Mutations in an antibody Fv against a Sphingomonadales ABM domain-containing protein

The antibody covers a mostly helical surface on its target, an ABM domain-containing protein from Sphingomonadales. Two stretches of the target chain form this surface, which mixes small nonpolar side chains with polar and charged ones. All structures and outcomes here are computed, so the effects are plausible predictions that no measurement has confirmed.

Target sequence: MAKIVISAQIDLDPAQREEALKKGKVHIDAALAQPGCIAYDWSADGNDPARVNVFEEWESEEALAAHFAGQAYAGMRDHIGTFGLTNAVSRKYRVDAEGPVYNAEGVATEAFD

Starting Fv: VH: QVQLQESGPGLVKPSETLSLTCTVSGFSINLYDIHWVRQAPGKGLEWLGVIFMTGITNYNTPFTSRLTISVDTSKNQFSLKLSSVTAADTAVYYCARSNETAFDHWGQGTLVTVSS VL: EIVLTQSPDFQSVTPKEKVTITCRASQSVGNKLHWYQQKPDQSPKLLIKHASTLESGIPSRFSGSGSGTDFTLTINSLEAEDAATYYCQQSLDYPDTFGQGTKLEIK

Predicted complex (target, then binder):
């Protein structure tokens, strides 16, 4: 089964972004507890005060489908909608290959094995 | 003000389909998930399932073959259908709105009795 | 499925006393634990969400604490109107589940 990676960008009221992320931890922890969740990262952008960058990694399409039908997704969706949400863009990627960026010699490489 | 109101027949014959409607007002149904919960007389609360604002459903395992939850957005109405009922399905049926996974508003409930 | 076990099942209480009700989960639910009050012939009413957050309009004598598997609902100075059945509910994972209930009666 292929892993799924999600990259998303969300814009919130800049004055409320810190509060939104702090209070959003309960929903992040709930998502991380779901079977097949490898990563669920919500991070304030260091340069754009409105921007939150989201990275997710799921073991399979089935795990992601369960997330979308589950409590953690519903909770976070409701939560962020109360903090001046003005933009949300997301993309998903089906992974056909993965590997380390640095080889055994510690050198960065674009090649997959 | 947020309101949810269950309605439907109070008496259903065994083996038939229980059909209930939840009419909502005071909030946009496109922004909230709606759950169904029941309570047998003198017993505790039992979660039946949810319909998400996206239309995705999730049903409690014992009910997956018998339960259908749906929405009619033009009428601000949610529906519950439970097929092949028995006396064990006698209960007060509630619809409830969730917010951040807690049930913050409940309907008043409607008693459905399954009897010949 | 996550089983919630409440304690006690029933308690007869005196007004002005402090009352504690516990809820234990069969596995960690983080803070995805909510408390409801149900009076006779009424629907449940949300009191506490996410273990400790007081719902708007609920008297401050109600409080919640705990995380993971062990949770407590506290009524700091019981009033006669608090006679009811109390339920905990987890929302970490479907199916949502409720505790069996704790009935409080006034002595």
């Amino acid at each position: 089964m292929a892993k799924i990676v999600i990259s998303a960008q969300i814009d919130l009221d800049p004055a409320q972004r810190e509060e939104a992320l702090k209070k959003g931890k309960v929903h992040i922890d709930a998502a991380l507890a779901q079977p097949g969740c490898i990563a669920y990262d919500w991070s304030a952008d260091g340069n754009d005060p409105a921007r939150v960058n989201v990275f997710e990694e799921w073991e399979s399409e089935e795990a992601l489908a369960a997330h979308f039908a589950g409590q953690a997704y519903a909770g976070m969706r409701d939560h962020i909608g109360t903090f001046g949400l003005t933009n949300a863009v997301s993309r998903k990627y089906r992974v056909d290959a993965e590997g380390p960026v640095y080889n055994a010699e510690g050198v960065a490489t674009e090649a997959f094995d | 003000q947020v309101q949810l109101q269950e309605s439907g027949p109070g008496l259903v014959k065994p083996s038939e389909t229980l059909s209930l409607t939840c009419t909502v007002s005071g909030f946009s149904i496109n922004l909230y998930d709606i759950h169904w919960v029941r309570q047998a007389p003198g017993k505790g609360l039992e979660w039946l399932g949810v319909i998400f604002m996206t239309g995705i459903t999730n049903y409690n395992t014992p009910f997956t073959s018998r339960l259908t939850i749906s929405v009619d957005t033009s009428k601000n109405q949610f529906s519950l259908k439970l097929s092949s009922v028995t006396a064990a399905d006698t209960a007060v049926y509630y619809c409830a709105r969730s917010n951040e996974t807690a049930f913050d508003h409940w309907g008043q409930g409607t008693l459905v009795t399954v009897s010949s | 499925e996550i089983v919630l076990t409440q304690s006690p099942d029933f308690q007869s209480v005196t007004p002005k006393e402090k009352v504690t009700i516990t809820c234990r989960a069969s596995q960690s639910v983080g803070n995805k634990l909510h408390w409801y009050q149900q009076k006779p012939d009424q629907s449940p009413k949300l009191l506490i969400k996410h273990a400790s957050t007081l719902e708007s309009g609920i008297p401050s004598r109600f409080s919640g604490s705990g995380s993971g598997t062990d949770f407590t609902l506290t009524i700091n100075s019981l009033e006669a109107e608090d006679a009811a059945t109390y339920y905990c509910q987890q929302s970490l994972d479907y199916p949502d589940t409720f505790g069996q209930g704790t009935k409080l009666e006034i002595k």

Antibody residues are marked HC (heavy chain) or LC (light chain), and unmarked residues belong to the target. Numbering runs sequentially along each chain. Each round mutates the baseline, the best design so far.

Round 1 makes HC N99K in CDR-H3, where the asparagine grazes D78. Against the baseline, the mutation is predicted to give a poorer binder, and it is dropped. The variant cannot be placed reliably on the target, so its contacts offer no explanation.

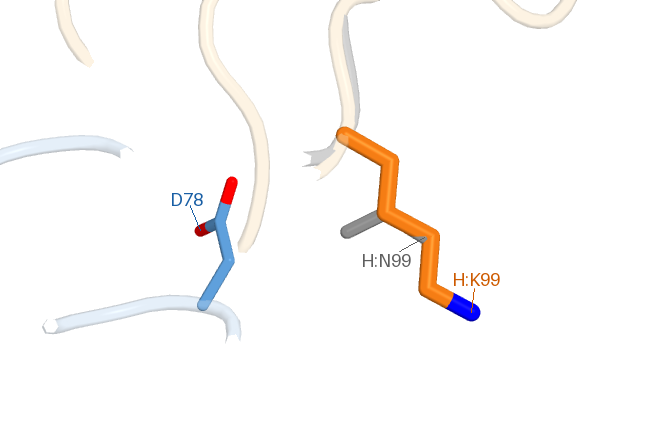
HC N99K near D78, overlaid on the earlier pose, with the old side chain gray, the new one orange and target residues blue. The close-ups each come from a single predicted structure, whose polar contacts are dashed; the text goes by what most predictions agree on, which may be fewer bonds.

Round 2 makes LC K32L in CDR-L1, where the lysine rests against V26 and hydrogen-bonds to H27. The model suggests much higher affinity than before, and the variant becomes the baseline. Leucine keeps the V26 contact without the hydrogen bond. A nonpolar side chain probably suits the valine better than a charge that is costly to shield from water.

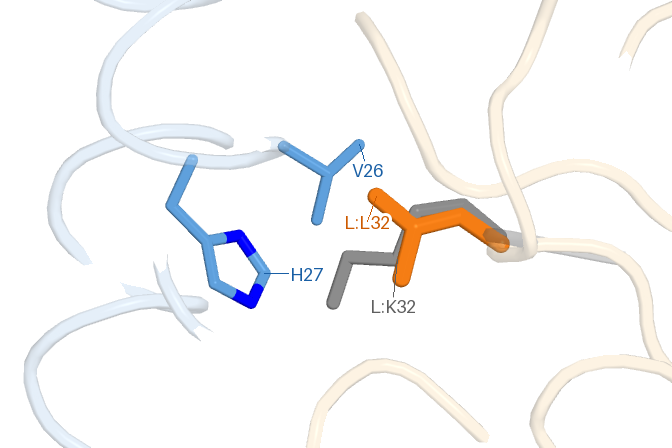
LC K32L beside V26 and H27, with the earlier antibody overlaid on the new pose.

Round 3 combines HC F52L in CDR-H2 with LC G30L in CDR-L1. The phenylalanine lies against A69 and A74, while the glycine has no lasting contact. The variant outperforms the baseline in predicted binding, and both mutations are carried forward. HC L52 retains A69, LC L30 reaches D29 and A30, and HC E100 gains a hydrogen bond and packing with H27. Hydrogen bonds from HC N58 to the A69 backbone and from the LC S91 backbone to Q71 disappear. Added packing may outweigh these losses, but this round cannot divide the credit.

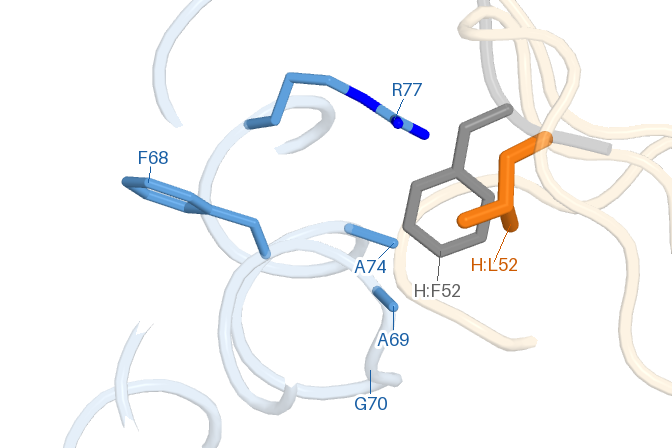
HC F52L among F68, A69, G70, A74 and R77.

Round 4 introduces HC M53I in CDR-H2, replacing a methionine that leans on R77. Computed binding is enhanced, and the mutation joins the baseline. Isoleucine meets the same arginine, so the contacts do not explain the gain, though a less flexible side chain may lose less freedom on binding.

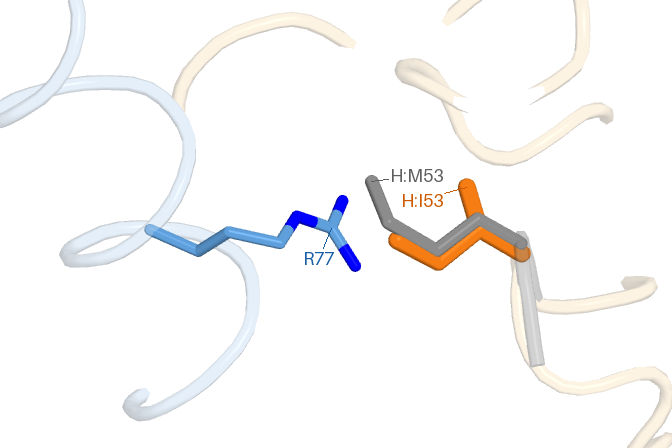
HC M53I beside R77.

Round 5 pairs LC L32E, at the V26 contact, with LC Y94N in CDR-L3, where the tyrosine covers G70 and Q71. The predicted consequence is a large loss of binding, and neither is kept. Glutamate still meets V26, while asparagine trades the ring's packing for a hydrogen bond to Q71. LC L30 loses A30, and HC N58 regains its bond to A69. Both the charge beside valine and the missing ring could contribute.

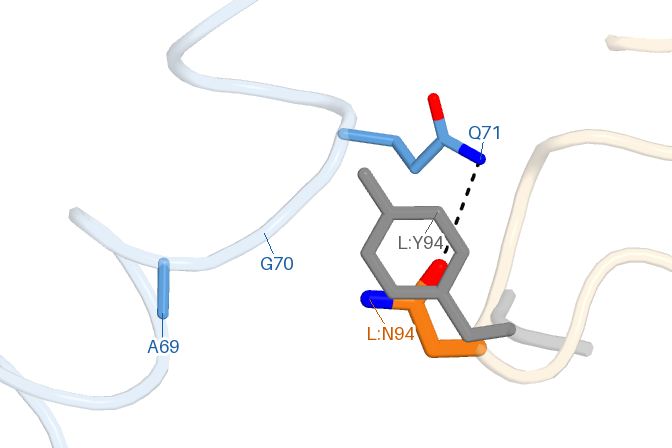
LC Y94N near A69, G70 and Q71.

Round 6 combines HC I53F, at the R77 contact, with HC N99D, at the fringe of D78. The pair is predicted to make a far poorer binder, and the baseline stands. Phenylalanine still lies against R77 and the HC N58 bond to A69 returns, but aspartate brings a negative charge close to D78. Repulsion is a likely factor, possibly compounded by the bulky ring.

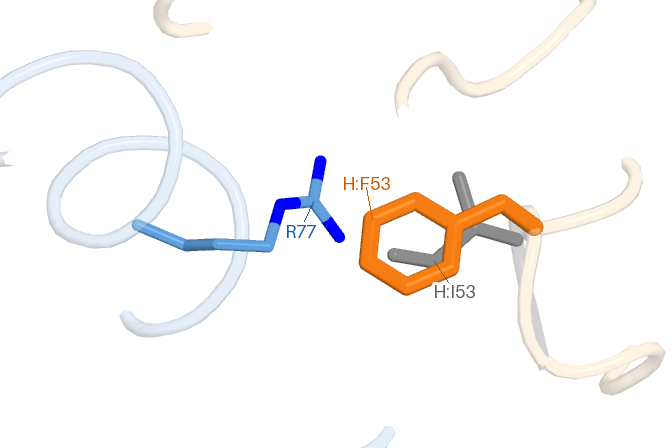
HC I53F beside R77.

Round 7 makes HC L52F, exchanging the leucine on A69 for the starting residue. The model suggests lower affinity than before, so leucine stays. Phenylalanine also contacts A69, and the smaller side chain may simply fit better. This comparison supports a contribution from HC F52L in round 3, while that of LC G30L remains unresolved.

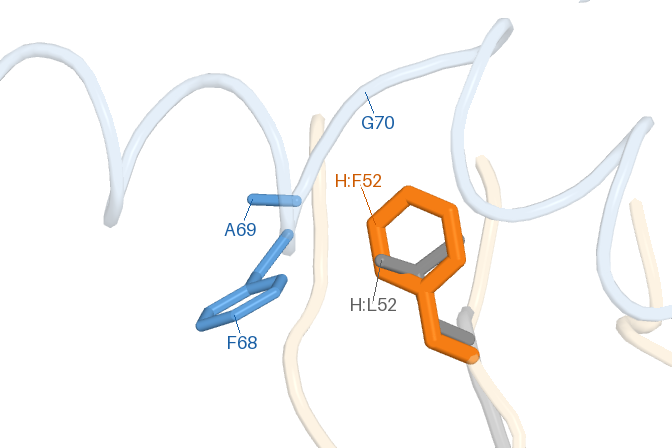
HC L52F near F68, A69 and G70.

Round 8 tests LC Y94S, replacing the ring that covers G70 and Q71. The variant underperforms the baseline in modelled binding and is set aside. Serine makes no sustained contact, and LC H50 loses its contact with V26. Serine is probably too short to cover the surface that G70, having no side chain, leaves exposed.

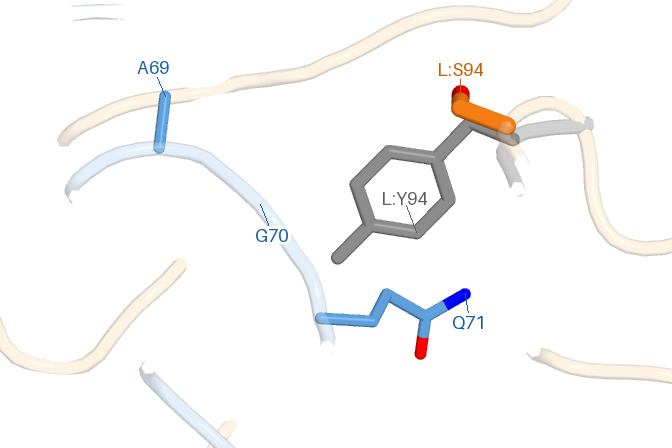
LC Y94S near A69, G70 and Q71.

Round 9 makes HC N99D alone, where the asparagine skims D78. Predicted binding is diminished, and asparagine is retained. The aspartate again sits near D78, suggesting repulsion that the regained HC N58 bond to A69 does not offset. The loss is smaller than in round 6, which implies that HC I53F adds a cost there.

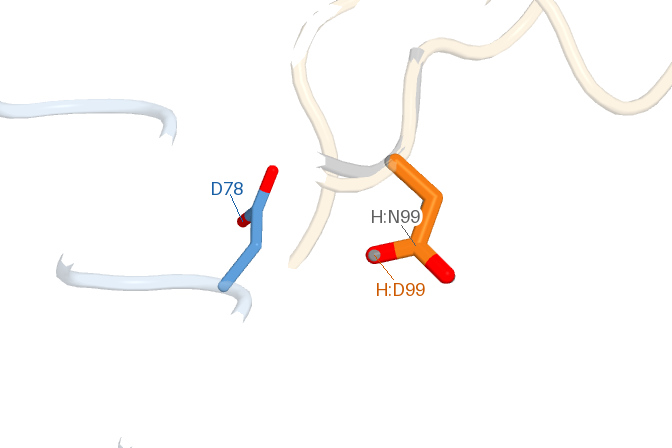
HC N99D beside D78.

Round 10 introduces LC L32F at the leucine resting on V26. The computed result is a large loss of binding, and the baseline holds. The ring touches V26, H27 and A30, but LC L30 loses A30, LC H50 loses V26, and HC E100 loses its hydrogen bond to H79. Phenylalanine appears to gain its contacts by crowding out its neighbors.

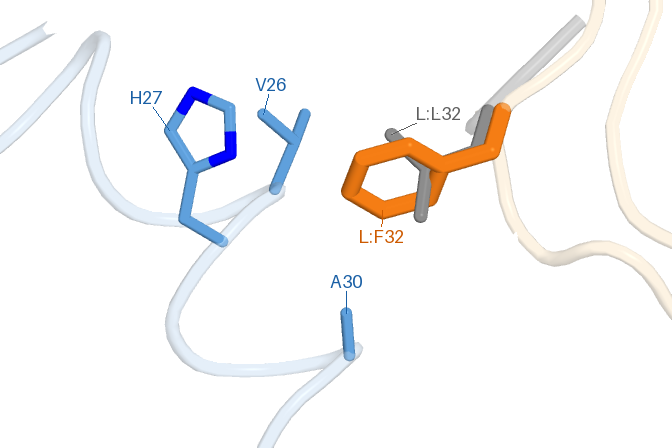
LC L32F among V26, H27 and A30.

Round 11 makes HC D33E in CDR-H1, where the aspartate forms a salt bridge with R77. The mutation is predicted to give a weaker binder and is rejected. Glutamate loses the bridge and only brushes A74, while packing against D78 passes from HC E100 to HC Y32. The charge is unchanged, so the extra methylene probably carries the carboxylate out of position.

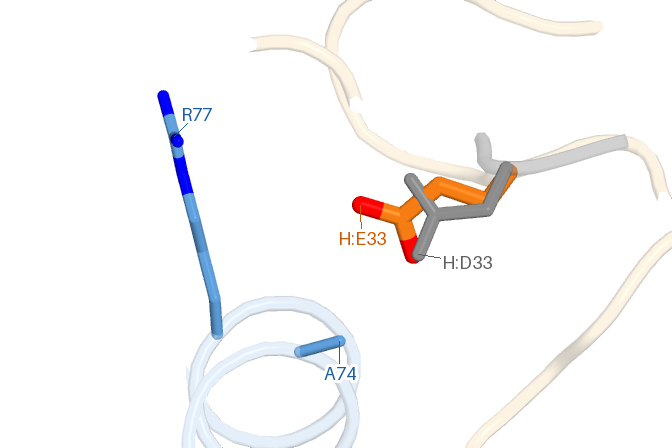
HC D33E near A74 and R77.

Round 12 tests HC S98R in CDR-H3, where the serine has marginal contact with D78. The model puts affinity far lower than before, and serine stays. Arginine lies against Q71 and hydrogen-bonds to it, but HC T101 loses Q71, HC E100 shifts its packing from D78 to G75, and LC H50 loses V26. The long side chain seems to disrupt an already occupied part of the interface.

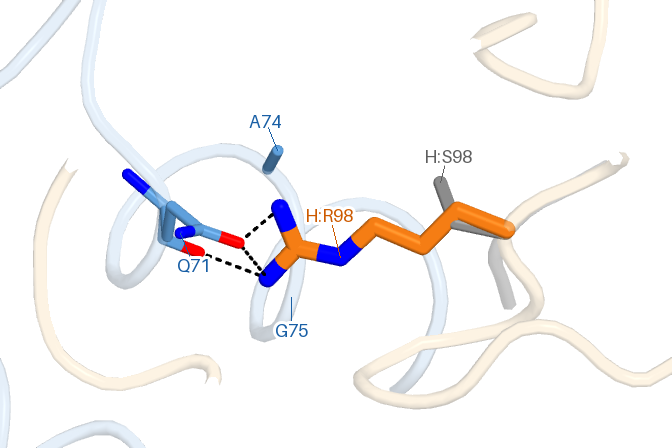
HC S98R near Q71, A74 and G75.

Round 13 makes HC N99H, again at the light contact with D78. The variant roughly parallels the baseline in predicted binding and is not adopted. Histidine rests on D78 and hydrogen-bonds to its backbone. These contacts may only repay the cost of removing water from the polar groups.

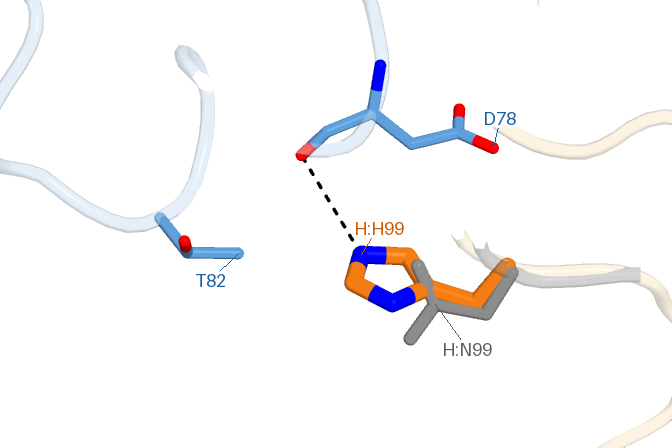
HC N99H near D78 and T82.

Round 14 introduces HC L31H in CDR-H1, where the leucine only just reaches R77 and D78. Computed binding is essentially preserved, and the baseline is unchanged. Histidine touches the same residues just as lightly, which suggests a peripheral position.

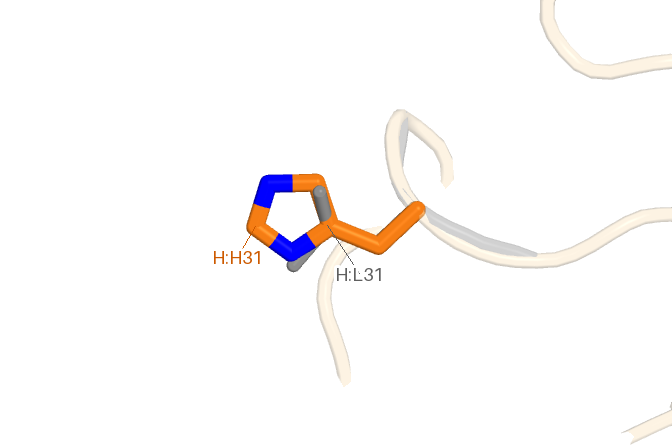
HC L31H, with no target residue close enough to be drawn.

Round 15 combines HC E100D in CDR-H3 with LC S91G in CDR-L3. The glutamate nestles among H27, D78 and H79, hydrogen-bonding to both histidines and, through its backbone, to D78. The serine grazes Q71. The predicted consequence is a loss of binding, and both mutations are dropped. Aspartate loses the H79 bond and the packing against H27 and D78, while glycine still skims Q71. V26 loses LC H50 but gains LC L30 and LC N31. Aspartate's shorter reach is a plausible cause, although the mutations are not separated.

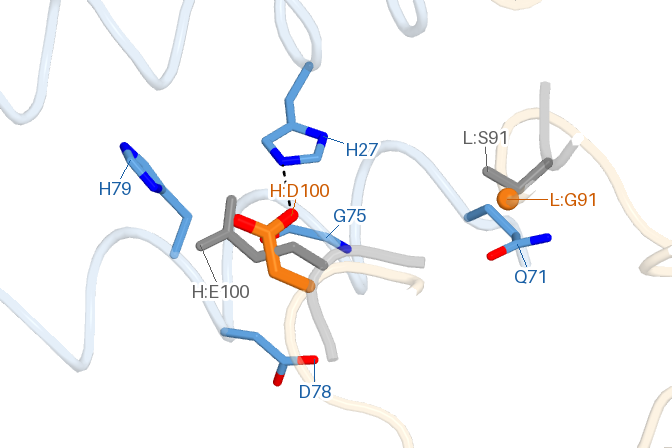
HC E100D and LC S91G with H27, Q71, G75, D78 and H79.

Round 16 makes LC L92A in CDR-L3, where the leucine sits against A30. Relative to the baseline, a poorer binder is predicted, so leucine remains. Alanine holds no stable contact, and the loss of a small hydrophobic patch probably accounts for the decline.

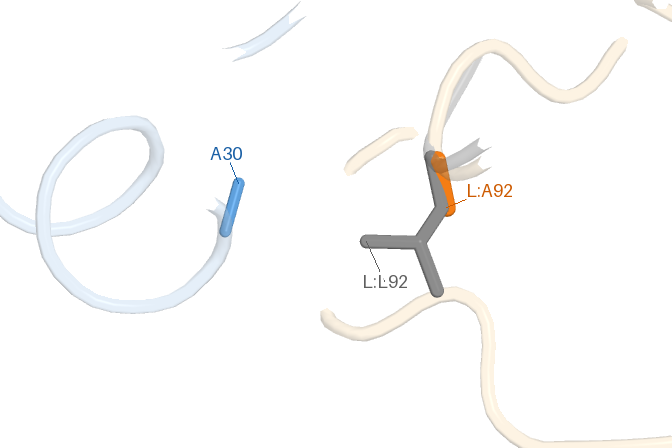
LC L92A beside A30.

Round 17 pairs LC Y94D with LC D96E in CDR-L3. The tyrosine covers G70 and Q71, and the aspartate hydrogen-bonds to Q71. The model suggests lower affinity, and neither mutation is kept. LC D94 only brushes A69 and Q71, LC E96 keeps the Q71 bond and adds packing, and HC N58 regains its bond to A69. Loss of the ring would be consistent with round 8, but the effect of LC D96E alone is unknown.

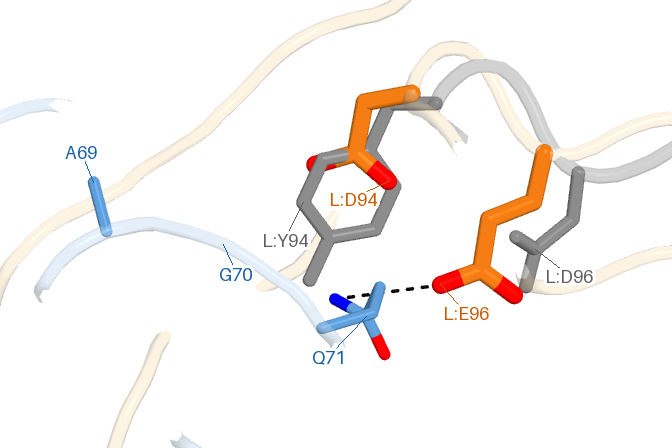
LC Y94D and LC D96E near A69, G70 and Q71.

Round 18 tests HC E100N at the glutamate spanning H27, D78 and H79. The variant falls short of the baseline in predicted binding, and glutamate is retained. Asparagine keeps the hydrogen bonds to these residues but no longer packs against D78. Together with round 15, this suggests that length matters here, and the negative charge may help as well.

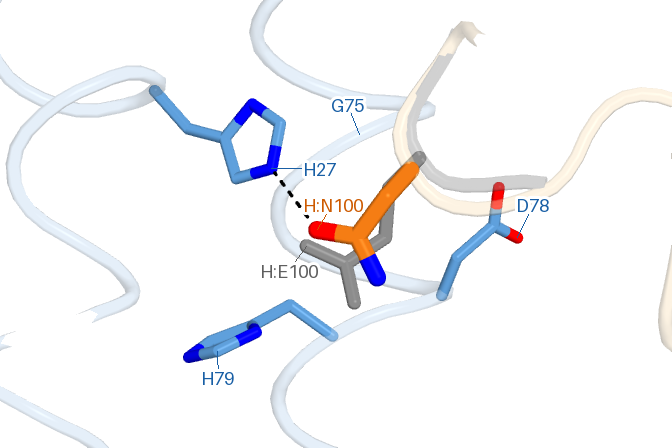
HC E100N among H27, G75, D78 and H79.

The best design overall is the baseline set in round 4, carrying HC F52L, HC M53I, LC G30L and LC K32L. It is predicted to bind far better than the starting Fv, and its interface is modelled with confidence.

Final Fv: VH: QVQLQESGPGLVKPSETLSLTCTVSGFSINLYDIHWVRQAPGKGLEWLGVILITGITNYNTPFTSRLTISVDTSKNQFSLKLSSVTAADTAVYYCARSNETAFDHWGQGTLVTVSS VL: EIVLTQSPDFQSVTPKEKVTITCRASQSVLNLLHWYQQKPDQSPKLLIKHASTLESGIPSRFSGSGSGTDFTLTINSLEAEDAATYYCQQSLDYPDTFGQGTKLEIK

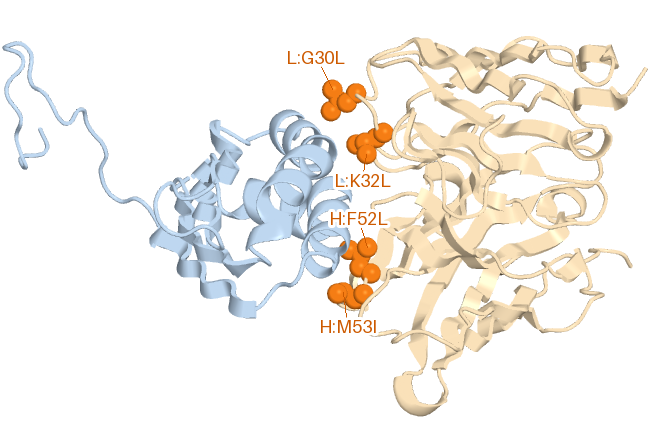
The final complex, with the target pale blue, the antibody pale orange and the side chains that differ from the start as orange spheres.

For this target, the predictions favor medium-sized aliphatic side chains over the patch formed by V26, D29 and A30. Leucine at LC 32 is the clearest preference, well ahead of lysine or phenylalanine, and LC L30, LC H50 and LC L92 complete the coverage. On the second stretch, they favor leucine at HC 52 beside HC I56 on A69, isoleucine at HC 53 against R77, and the ring of LC Y94 over G70 and Q71. HC T101 and LC D96 also engage Q71.

The favored polar contacts appear to depend on reach, with aspartate at HC 33 for R77 and glutamate at HC 100 for H27, D78 and H79. Histidine is tolerated at HC 31 and HC 99 without evident benefit. The predictions argue against charge of either sign at HC 99, arginine at HC 98, phenylalanine in place of the aliphatic residues at LC 32, HC 52 and probably HC 53, and small side chains at LC 92 or LC 94. They also disfavor new contacts that displace those their neighbors already make.